The target is a VOC domain-containing protein from Sphingomonadaceae.

Target sequence: MATQADAGLSGVNRFIGRQFDQVAFVVDELEAAKERFGRIYGIQSWNTWRNLADGQSHKVYRGTPGDYQFSCAYGYVGDMQVELCQHDGGRSVYKDWLDTRGPGLHHLAFRLDERPEYEAACAAFEQQGAPLAMGGEIEGAGVWAYYDTVEQLGCYTELYWSSPAVLEIFERMKRGEQVEIAR

Starting nanobody, numbered sequentially rather than by an antibody scheme: QVQLVESGGGSVQAGGSLRLSCAASGSISSIFEIGWFRQAPGKEREGVAALLREVGATYYANSVKGRFTVSLDNAKNTVYLQMNSLKPEDTALYYCAAKTLEGRGRTDADAYTYWGQGTQVTVSA

In silico complex, binder last:
């Protein structure tokens, strides 16, 4: 028998892809986590960005303007992007998770190929009753949203879109290259 | 439609430096990414470094990270490859190449549409 939460999310599958694009963990400290995940999963190369919320716009945390700060590291197991997320300040779903569950698996993500597809997927999650828990945008580069599926699935579901430039960056990272911002 | 002209190659002792230039002309707005490739005798052409124009991101092969730097002069439409701490194994013919959006998501040489004629870099022990 479906619960109200389960019934409220039927149909969103028509708006998302047939593979996960990212698996993400929230961690207490990024450098120690890179070492552990690298040793255990054989991830040889990490690309790390600190203060990633700086320069983002349209930041939202649970219905209010977002003040979150965080850092991420990206590594790959085959084609699967492994993201490690460190809470750095403000309010965030990472902090909420750490406070209630400790470090661990936090979200699974689907990338949408085009901006209108991303917006349609977001609307589908919202219309089916999954609240937007956190999100933001890097103008011209990407947009992301975490939908609260924790009760139904045990983790958040991320939807995101990336510009061609960001997709190139991801492909370079997947091949083990170090990506730097040119000045 | 895009013309690429490399310069700056030459001979240098190990530990030395060289700066390669890649001047672009023509349909410059179509360029998504400029890459540097190199080919040593008897080997496959390999990617060395690249610069993604829209966001200014740069990429480096592990063998050159920390020694080579890519930069862009937008006013001159010229991409530079600064090569420091050169080693004999850096000896190769170096090519500048340009990728349009049709090549996005692919990183091998086949993704690049426009190529320069190459400039020789020779590093002696």
């Amino acid at each position: 028998m479906a619960t109200q939460a389960d019934a409220g999310l039927s149909g969103v599958n028509r708006f998302i892809g047939r593979q996960f694009d990212q698996v993400a963990f929230v961690v207490d400290e990024l450098e120690a986590a890179k070492e552990r995940f690298g040793r255990i999963y054989g991830i040889q190369s990490w690309n790390t960005w600190r203060n990633l919320a700086d320069g983002q716009s349209h930041k939202v945390y649970r219905g209010t303007p977002g003040d979150y700060q965080f850092s991420c590291a990206y590594g790959y197991v085959g084609d699967m992007q492994v993201e490690l997320c460190q809470h750095d300040g403000g309010r965030s779903v990472y902090k909420d998770w750490l406070d209630t569950r400790g470090p661990g698996l936090h979200h699974l993500a689907f990338r949408l190929d085009e901006r209108p597809e991303y917006e349609a997927a977001c609307a589908a999650f919202e219309q089916q009753g999954a609240p937007l828990a956190m999100g933001g945008e890097i103008e011209g580069a990407g947009v992301w949203a975490y939908y609260d599926t924790v009760e139904q699935l045990g983790c958040y579901t991320e939807l995101y879109w990336s510009s061609p430039a960001v997709l190139e960056i991801f492909e370079r990272m997947k091949r083990g290259e170090q990506v730097e911002i040119a000045r | 439609q895009v013309q690429l002209v490399e310069s700056g190659g030459g001979s240098v002792q190990a530990g030395g430096s060289l700066r390669l230039s890649c001047a672009a002309s023509g349909s410059i707005s179509s360029i998504f990414e400029i890459g540097w490739f190199r080919q040593a005798p008897g080997k496959e052409r390999e990617g060395v470094a690249a610069l993604l124009r829209e966001v200014g991101a740069t990429y480096y092969a592990n063998s050159v990270k920390g020694r080579f730097t890519v930069s862009l002069d937008n006013a001159k439409n010229t991409v530079y490859l600064q090569m420091n701490s050169l080693k004999p194994e850096d000896t190769a013919l170096y090519y500048c190449a340009a990728k349009t959006l049709e090549g996005r998501g692919r990183t091998d040489a086949d993704a690049y549409t426009y190529w320069g004629q190459g400039t020789q870099v020779t590093v002696s022990a």

Every structure and effect on binding here was computed from a model's assessment of the interface, not measured.

## Mutant 1: positions 50 and 52

With A50→L and L52→F in the binder's CDR2, predicted affinity fell. A50 had grazed target R172, while L52 had rested against target A165, E168 and I169. The mutant could not be placed reliably, perhaps because the larger side chains crowded this helix. The starting design remained the reference, the best so far.

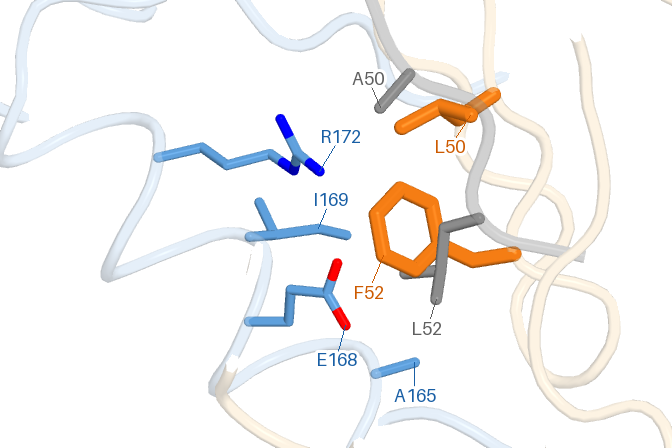
L52→F and A50→L with target A165, E168, I169 and R172, old side chains in gray, new in orange and target residues in blue. The close-ups each come from a single predicted structure, whose polar contacts are dashed; the text counts only contacts that most of the models share.

## Mutant 2: positions 57, 59 and 112

A57→G, Y59→F and Y112→F left predicted affinity about level, and were not kept. In CDR2, G57 only brushed target I169, where alanine had nestled. F59 preserved tyrosine's contacts with target I169, R172 and V179, suggesting the hydroxyl was dispensable. In CDR3, F112 gave up the hydrogen bond to target R172.

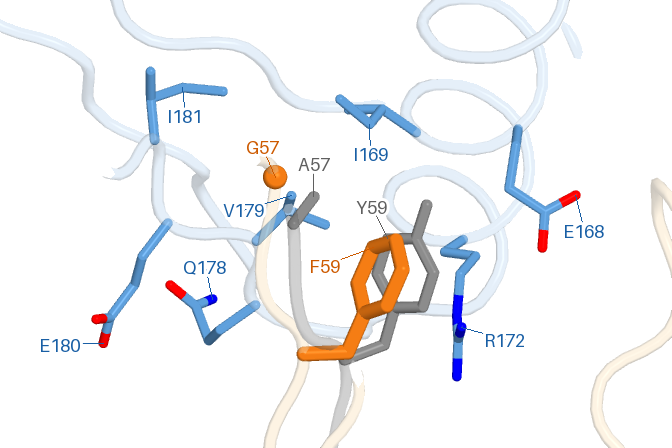
Y59→F and A57→G with target residues including I169, R172 and V179.

## Mutant 3: positions 52 and 104

Predicted affinity rose with L52→I and R104→L, making this the reference. I52 stayed against target A165 and E168 but left I169. In CDR3, L104 kept arginine's contact with target P164 and added E168. Leucine plausibly suits proline's nonpolar ring, though either change could have driven the gain.

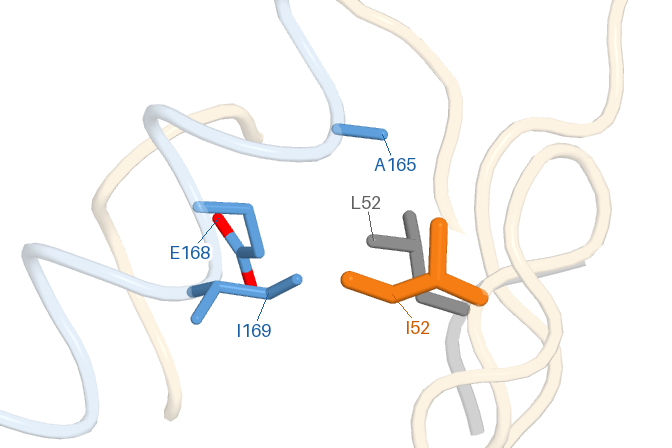
L52→I with target A165, E168 and I169.

## Mutant 4: positions 56, 59 and 104

G56→L, Y59→L and L104→Y together raised predicted affinity and were carried forward. Position 56 lost its backbone hydrogen bond to target A182, L59 still lay against target R172 and V179, and Y104 met target P164 and L167. Binder Y60 and N62 gained hydrogen bonds to the backbone of target Q178 and G176, which may have helped.

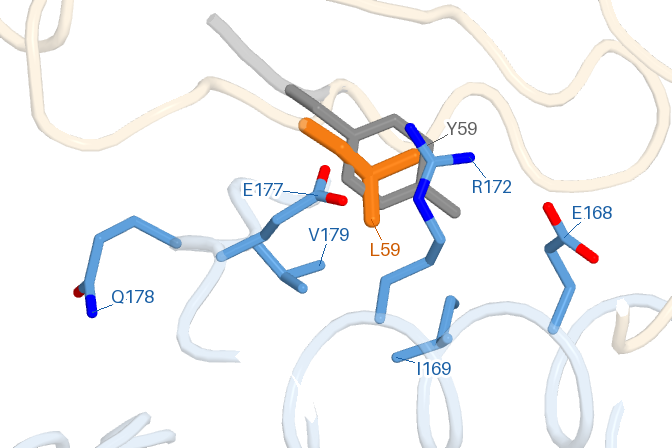
Y59→L with target residues including R172, E177 and V179.

## Mutant 5: position 32

F32→L, in CDR1, brought another rise in predicted affinity and became the reference. Leucine touched the same target residues as phenylalanine: P164, A165 and E168. Elsewhere, binder V55, L59 and Y104 gained contacts, while the recent Y60 and N62 hydrogen bonds disappeared. The smaller side chain may have let the helix settle more comfortably.

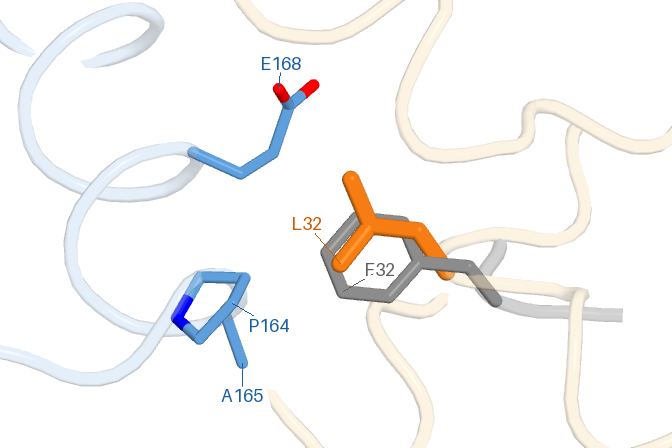
F32→L with target P164, A165 and E168.

## Mutant 6: position 28

Predicted affinity fell sharply with I28→T, which was dropped. Neither side chain at this CDR1 position touched the target consistently, so the contacts do not explain the loss. An effect on loop shape is possible.

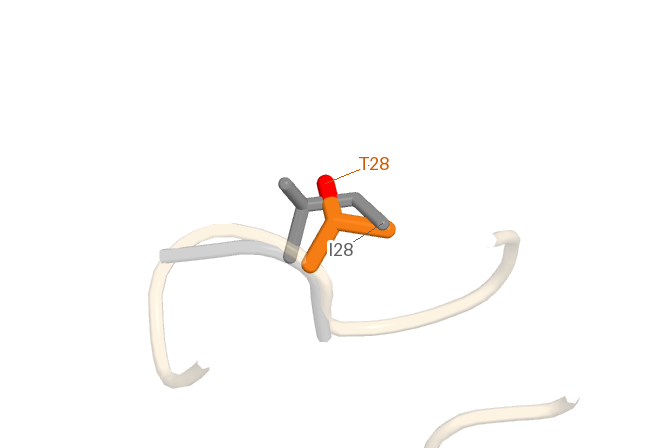
I28→T, with the old binder overlaid on the new pose and no target residue near enough to draw.

## Mutant 7: positions 32, 104 and 105

L32→V, Y104→M and G105→R caused a large fall in predicted affinity, and the reference stood. V32 no longer reached the helix. M104 touched target P164 and L167 in place of L167, E168 and E171. R105 lost glycine's backbone hydrogen bond to target E168 and met E171, but put its positive charge near target R111. Lost packing and repulsion could both have contributed.

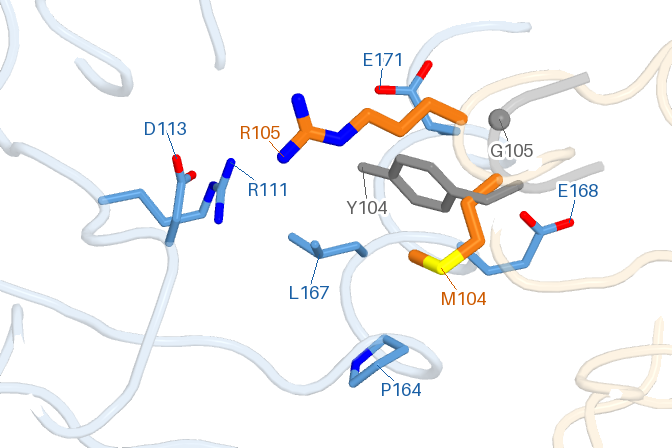
Y104→M and G105→R with target residues including R111, P164, L167, E168 and E171.

## Mutant 8: position 58

After T58→I, predicted affinity dropped steeply, so threonine stayed. This CDR2 position kept its backbone hydrogen bond to target E180, and isoleucine added contact with A182. However, binder L32 came away from target P164, A165 and E168. A local gain seems to have shifted the binder at a greater cost elsewhere.

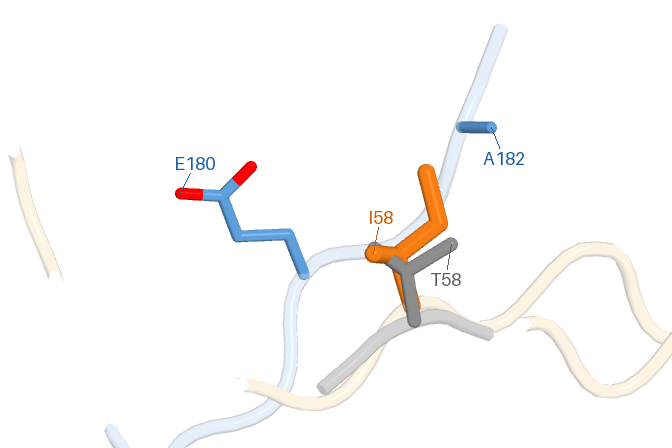
T58→I with target E180 and A182.

## Mutant 9: positions 33 and 107

E33→L with T107→G lowered predicted affinity greatly, and both were discarded. In CDR1, E33 had formed a salt bridge with target R172, despite lying near the like-charged E168. In CDR3, T107 had leaned on target R172 and R175. No dependable pose emerged, possibly because both changes stripped partners from R172.

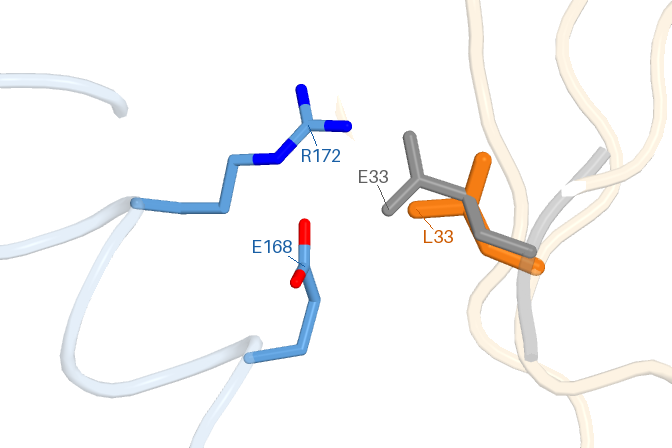
E33→L with target E168 and R172.

## Mutant 10: positions 99 and 105

K99→N and G105→N, both in CDR3, sent predicted affinity far below the reference and were not kept. Target E168 had made a salt bridge with K99 and a hydrogen bond with G105's backbone. The mutant's placement was uncertain. Asparagine cannot supply lysine's charge and is less flexible than glycine, so either change may have hurt.

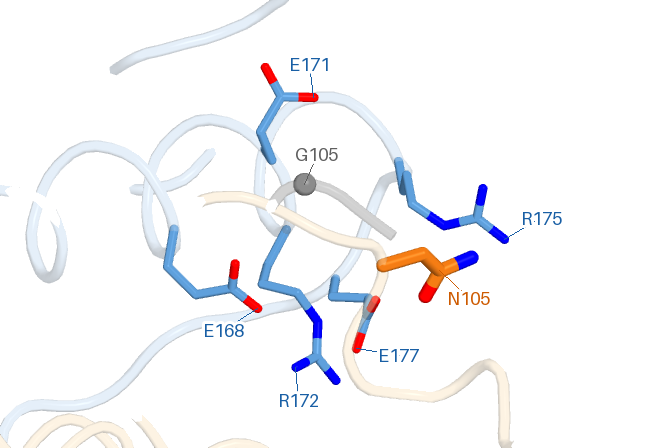
G105→N overlaid on the earlier pose, with target residues including E168, E171 and R172.

## Mutant 11: position 101

With L101→S, predicted affinity fell heavily, and leucine was retained. This CDR3 side chain had covered target P164, and the model found no convincing arrangement without it. Small, polar serine probably could not replace that hydrophobic contact.

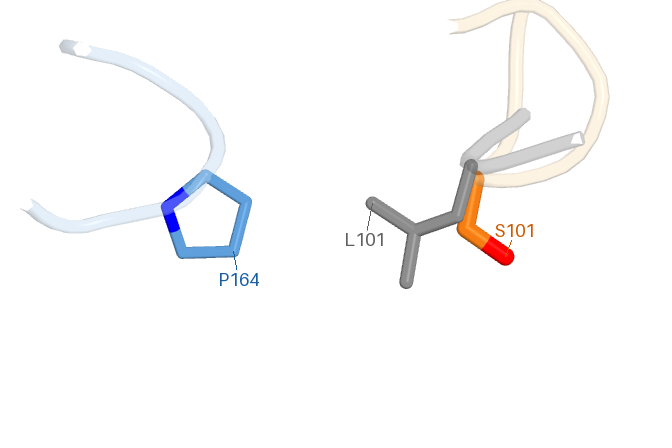
L101→S with target P164.

## Mutant 12: positions 33 and 105

Predicted affinity declined steeply for E33→Q with G105→R, leaving the reference unchanged. Glutamine resembles glutamate in shape but lacks the charge for the salt bridge to target R172, while arginine added bulk where glycine had bonded to target E168. No trustworthy pose was found, and the two effects cannot be separated.

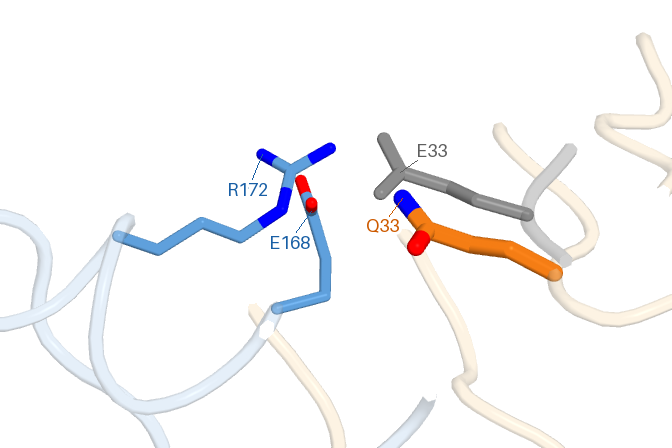
E33→Q with target E168 and R172.

## Mutant 13: position 112

Y112→I produced a large drop in predicted affinity and was set aside. Tyrosine had only skimmed target R172 in the reference, and isoleucine made no lasting contact. Binder T107 also lost R172, and Y104 slid from target L167 and E171 to P164. Since phenylalanine was tolerated in mutant 2, an aromatic ring here may support CDR3.

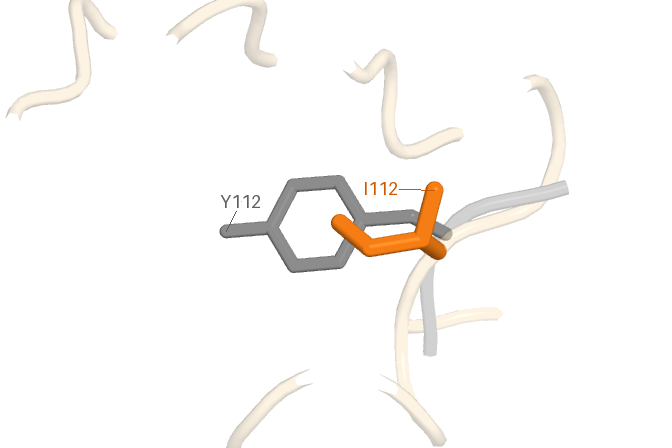
Y112→I, with the old binder overlaid on the new pose and no target residue near enough to draw.

## Mutant 14: position 59

L59→G cut predicted affinity severely, so leucine stayed. It had sat against target R172, E177 and V179, and without it the binder could not be positioned with confidence. Tyrosine, phenylalanine and leucine had all occupied this spot, suggesting that it needs nonpolar bulk.

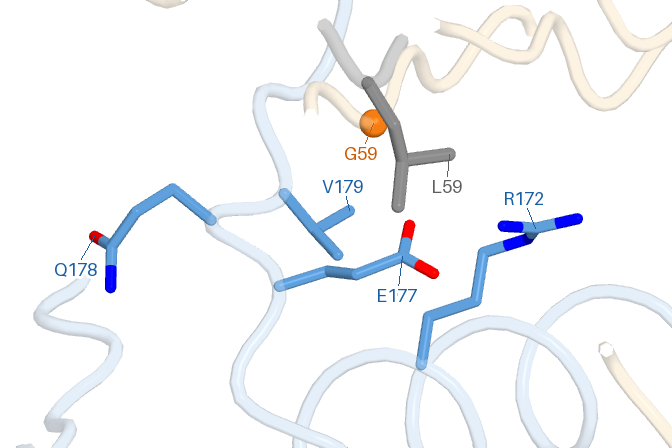
L59→G with target R172, E177, Q178 and V179.

## Mutant 15: positions 53 and 104

With R53→P and Y104→L, predicted affinity rose sharply, giving a new reference. Position 53 had no stable target contact before or after. L104 lay against target P164 and L167, whereas tyrosine had touched L167, E168 and E171. Binder E54 gained target A165, while I52 and V55 left I169. Proline may have stiffened CDR2 and leucine may better suit the nonpolar patch, but neither was tested alone.

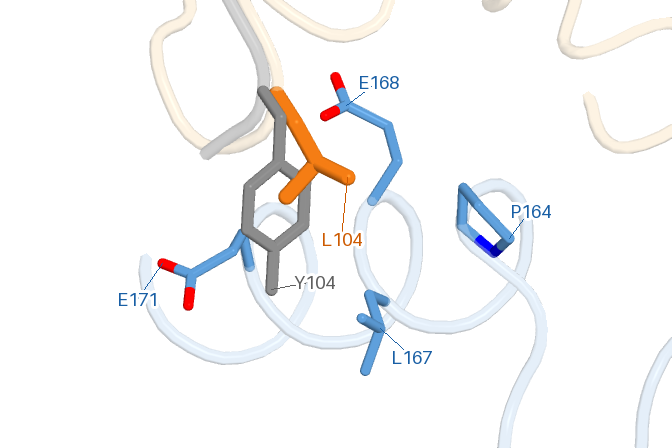
Y104→L with target P164, L167, E168 and E171.

## Mutant 16: position 32

Predicted affinity fell a long way with L32→F, which was not adopted. Phenylalanine still touched target P164, A165 and E168, but binder I52 and E54 lost A165, and L59 lost target E177. The Y60 and N62 hydrogen bonds returned, evidently without compensating. As mutant 5 also suggested, the ring may seat the binder less favorably.

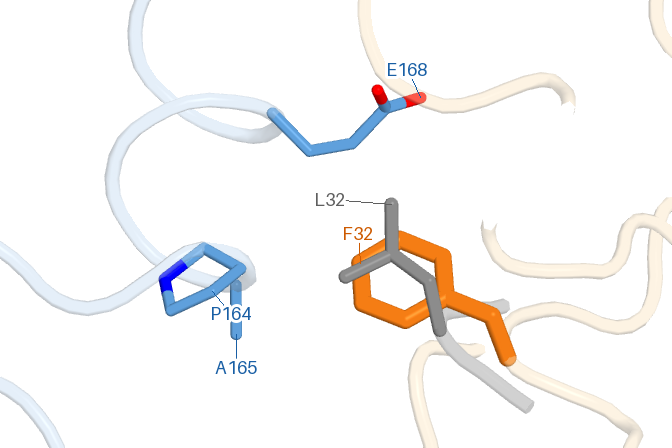
L32→F with target P164, A165 and E168.

## What the target wants

The best design was mutant 15, carrying F32→L, L52→I, R53→P, G56→L, Y59→L and R104→L. Its interface was modelled with confidence, and its predicted affinity was far above the start's.

Final sequence: QVQLVESGGGSVQAGGSLRLSCAASGSISSILEIGWFRQAPGKEREGVAALIPEVLATLYANSVKGRFTVSLDNAKNTVYLQMNSLKPEDTALYYCAAKTLEGLGRTDADAYTYWGQGTQVTVSA

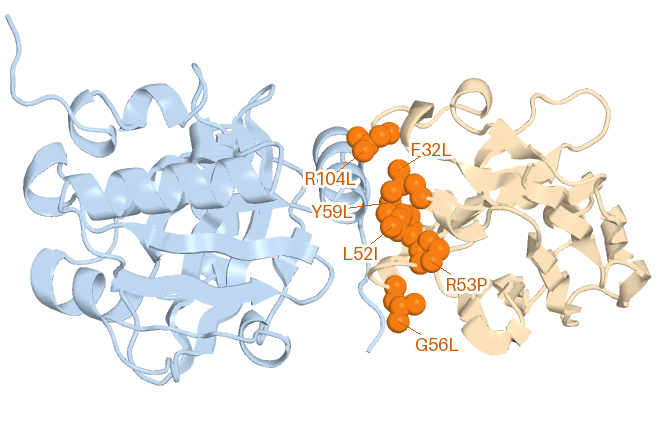
The whole final complex, with the target pale blue, the binder pale orange and side chains differing from the start as orange spheres.

The predictions favor a binder that grips the target helix from P164 to R175 and the loop after it. Around target P164, A165 and L167, they favor medium-sized aliphatic side chains: binder L32, I52, L101 and L104. Binder position 59 needs nonpolar bulk against target R172 and V179, while the backbone at 56 and 58 bonds to target A182 and E180. Single changes support the choices at 32, 59 and 101 most directly.

The predictions also favor keeping the charge pairs, binder E33 with target R172 and binder K99 with target E168, along with binder G105 and T107, although these were only changed in combinations. Binder I28, T58 and an aromatic residue at 112 are worth preserving too. They argue against phenylalanine at 32, small residues at 59 or 101, enlarging 50 and 52 together, and accepting an extra contact that pulls the binder off the helix.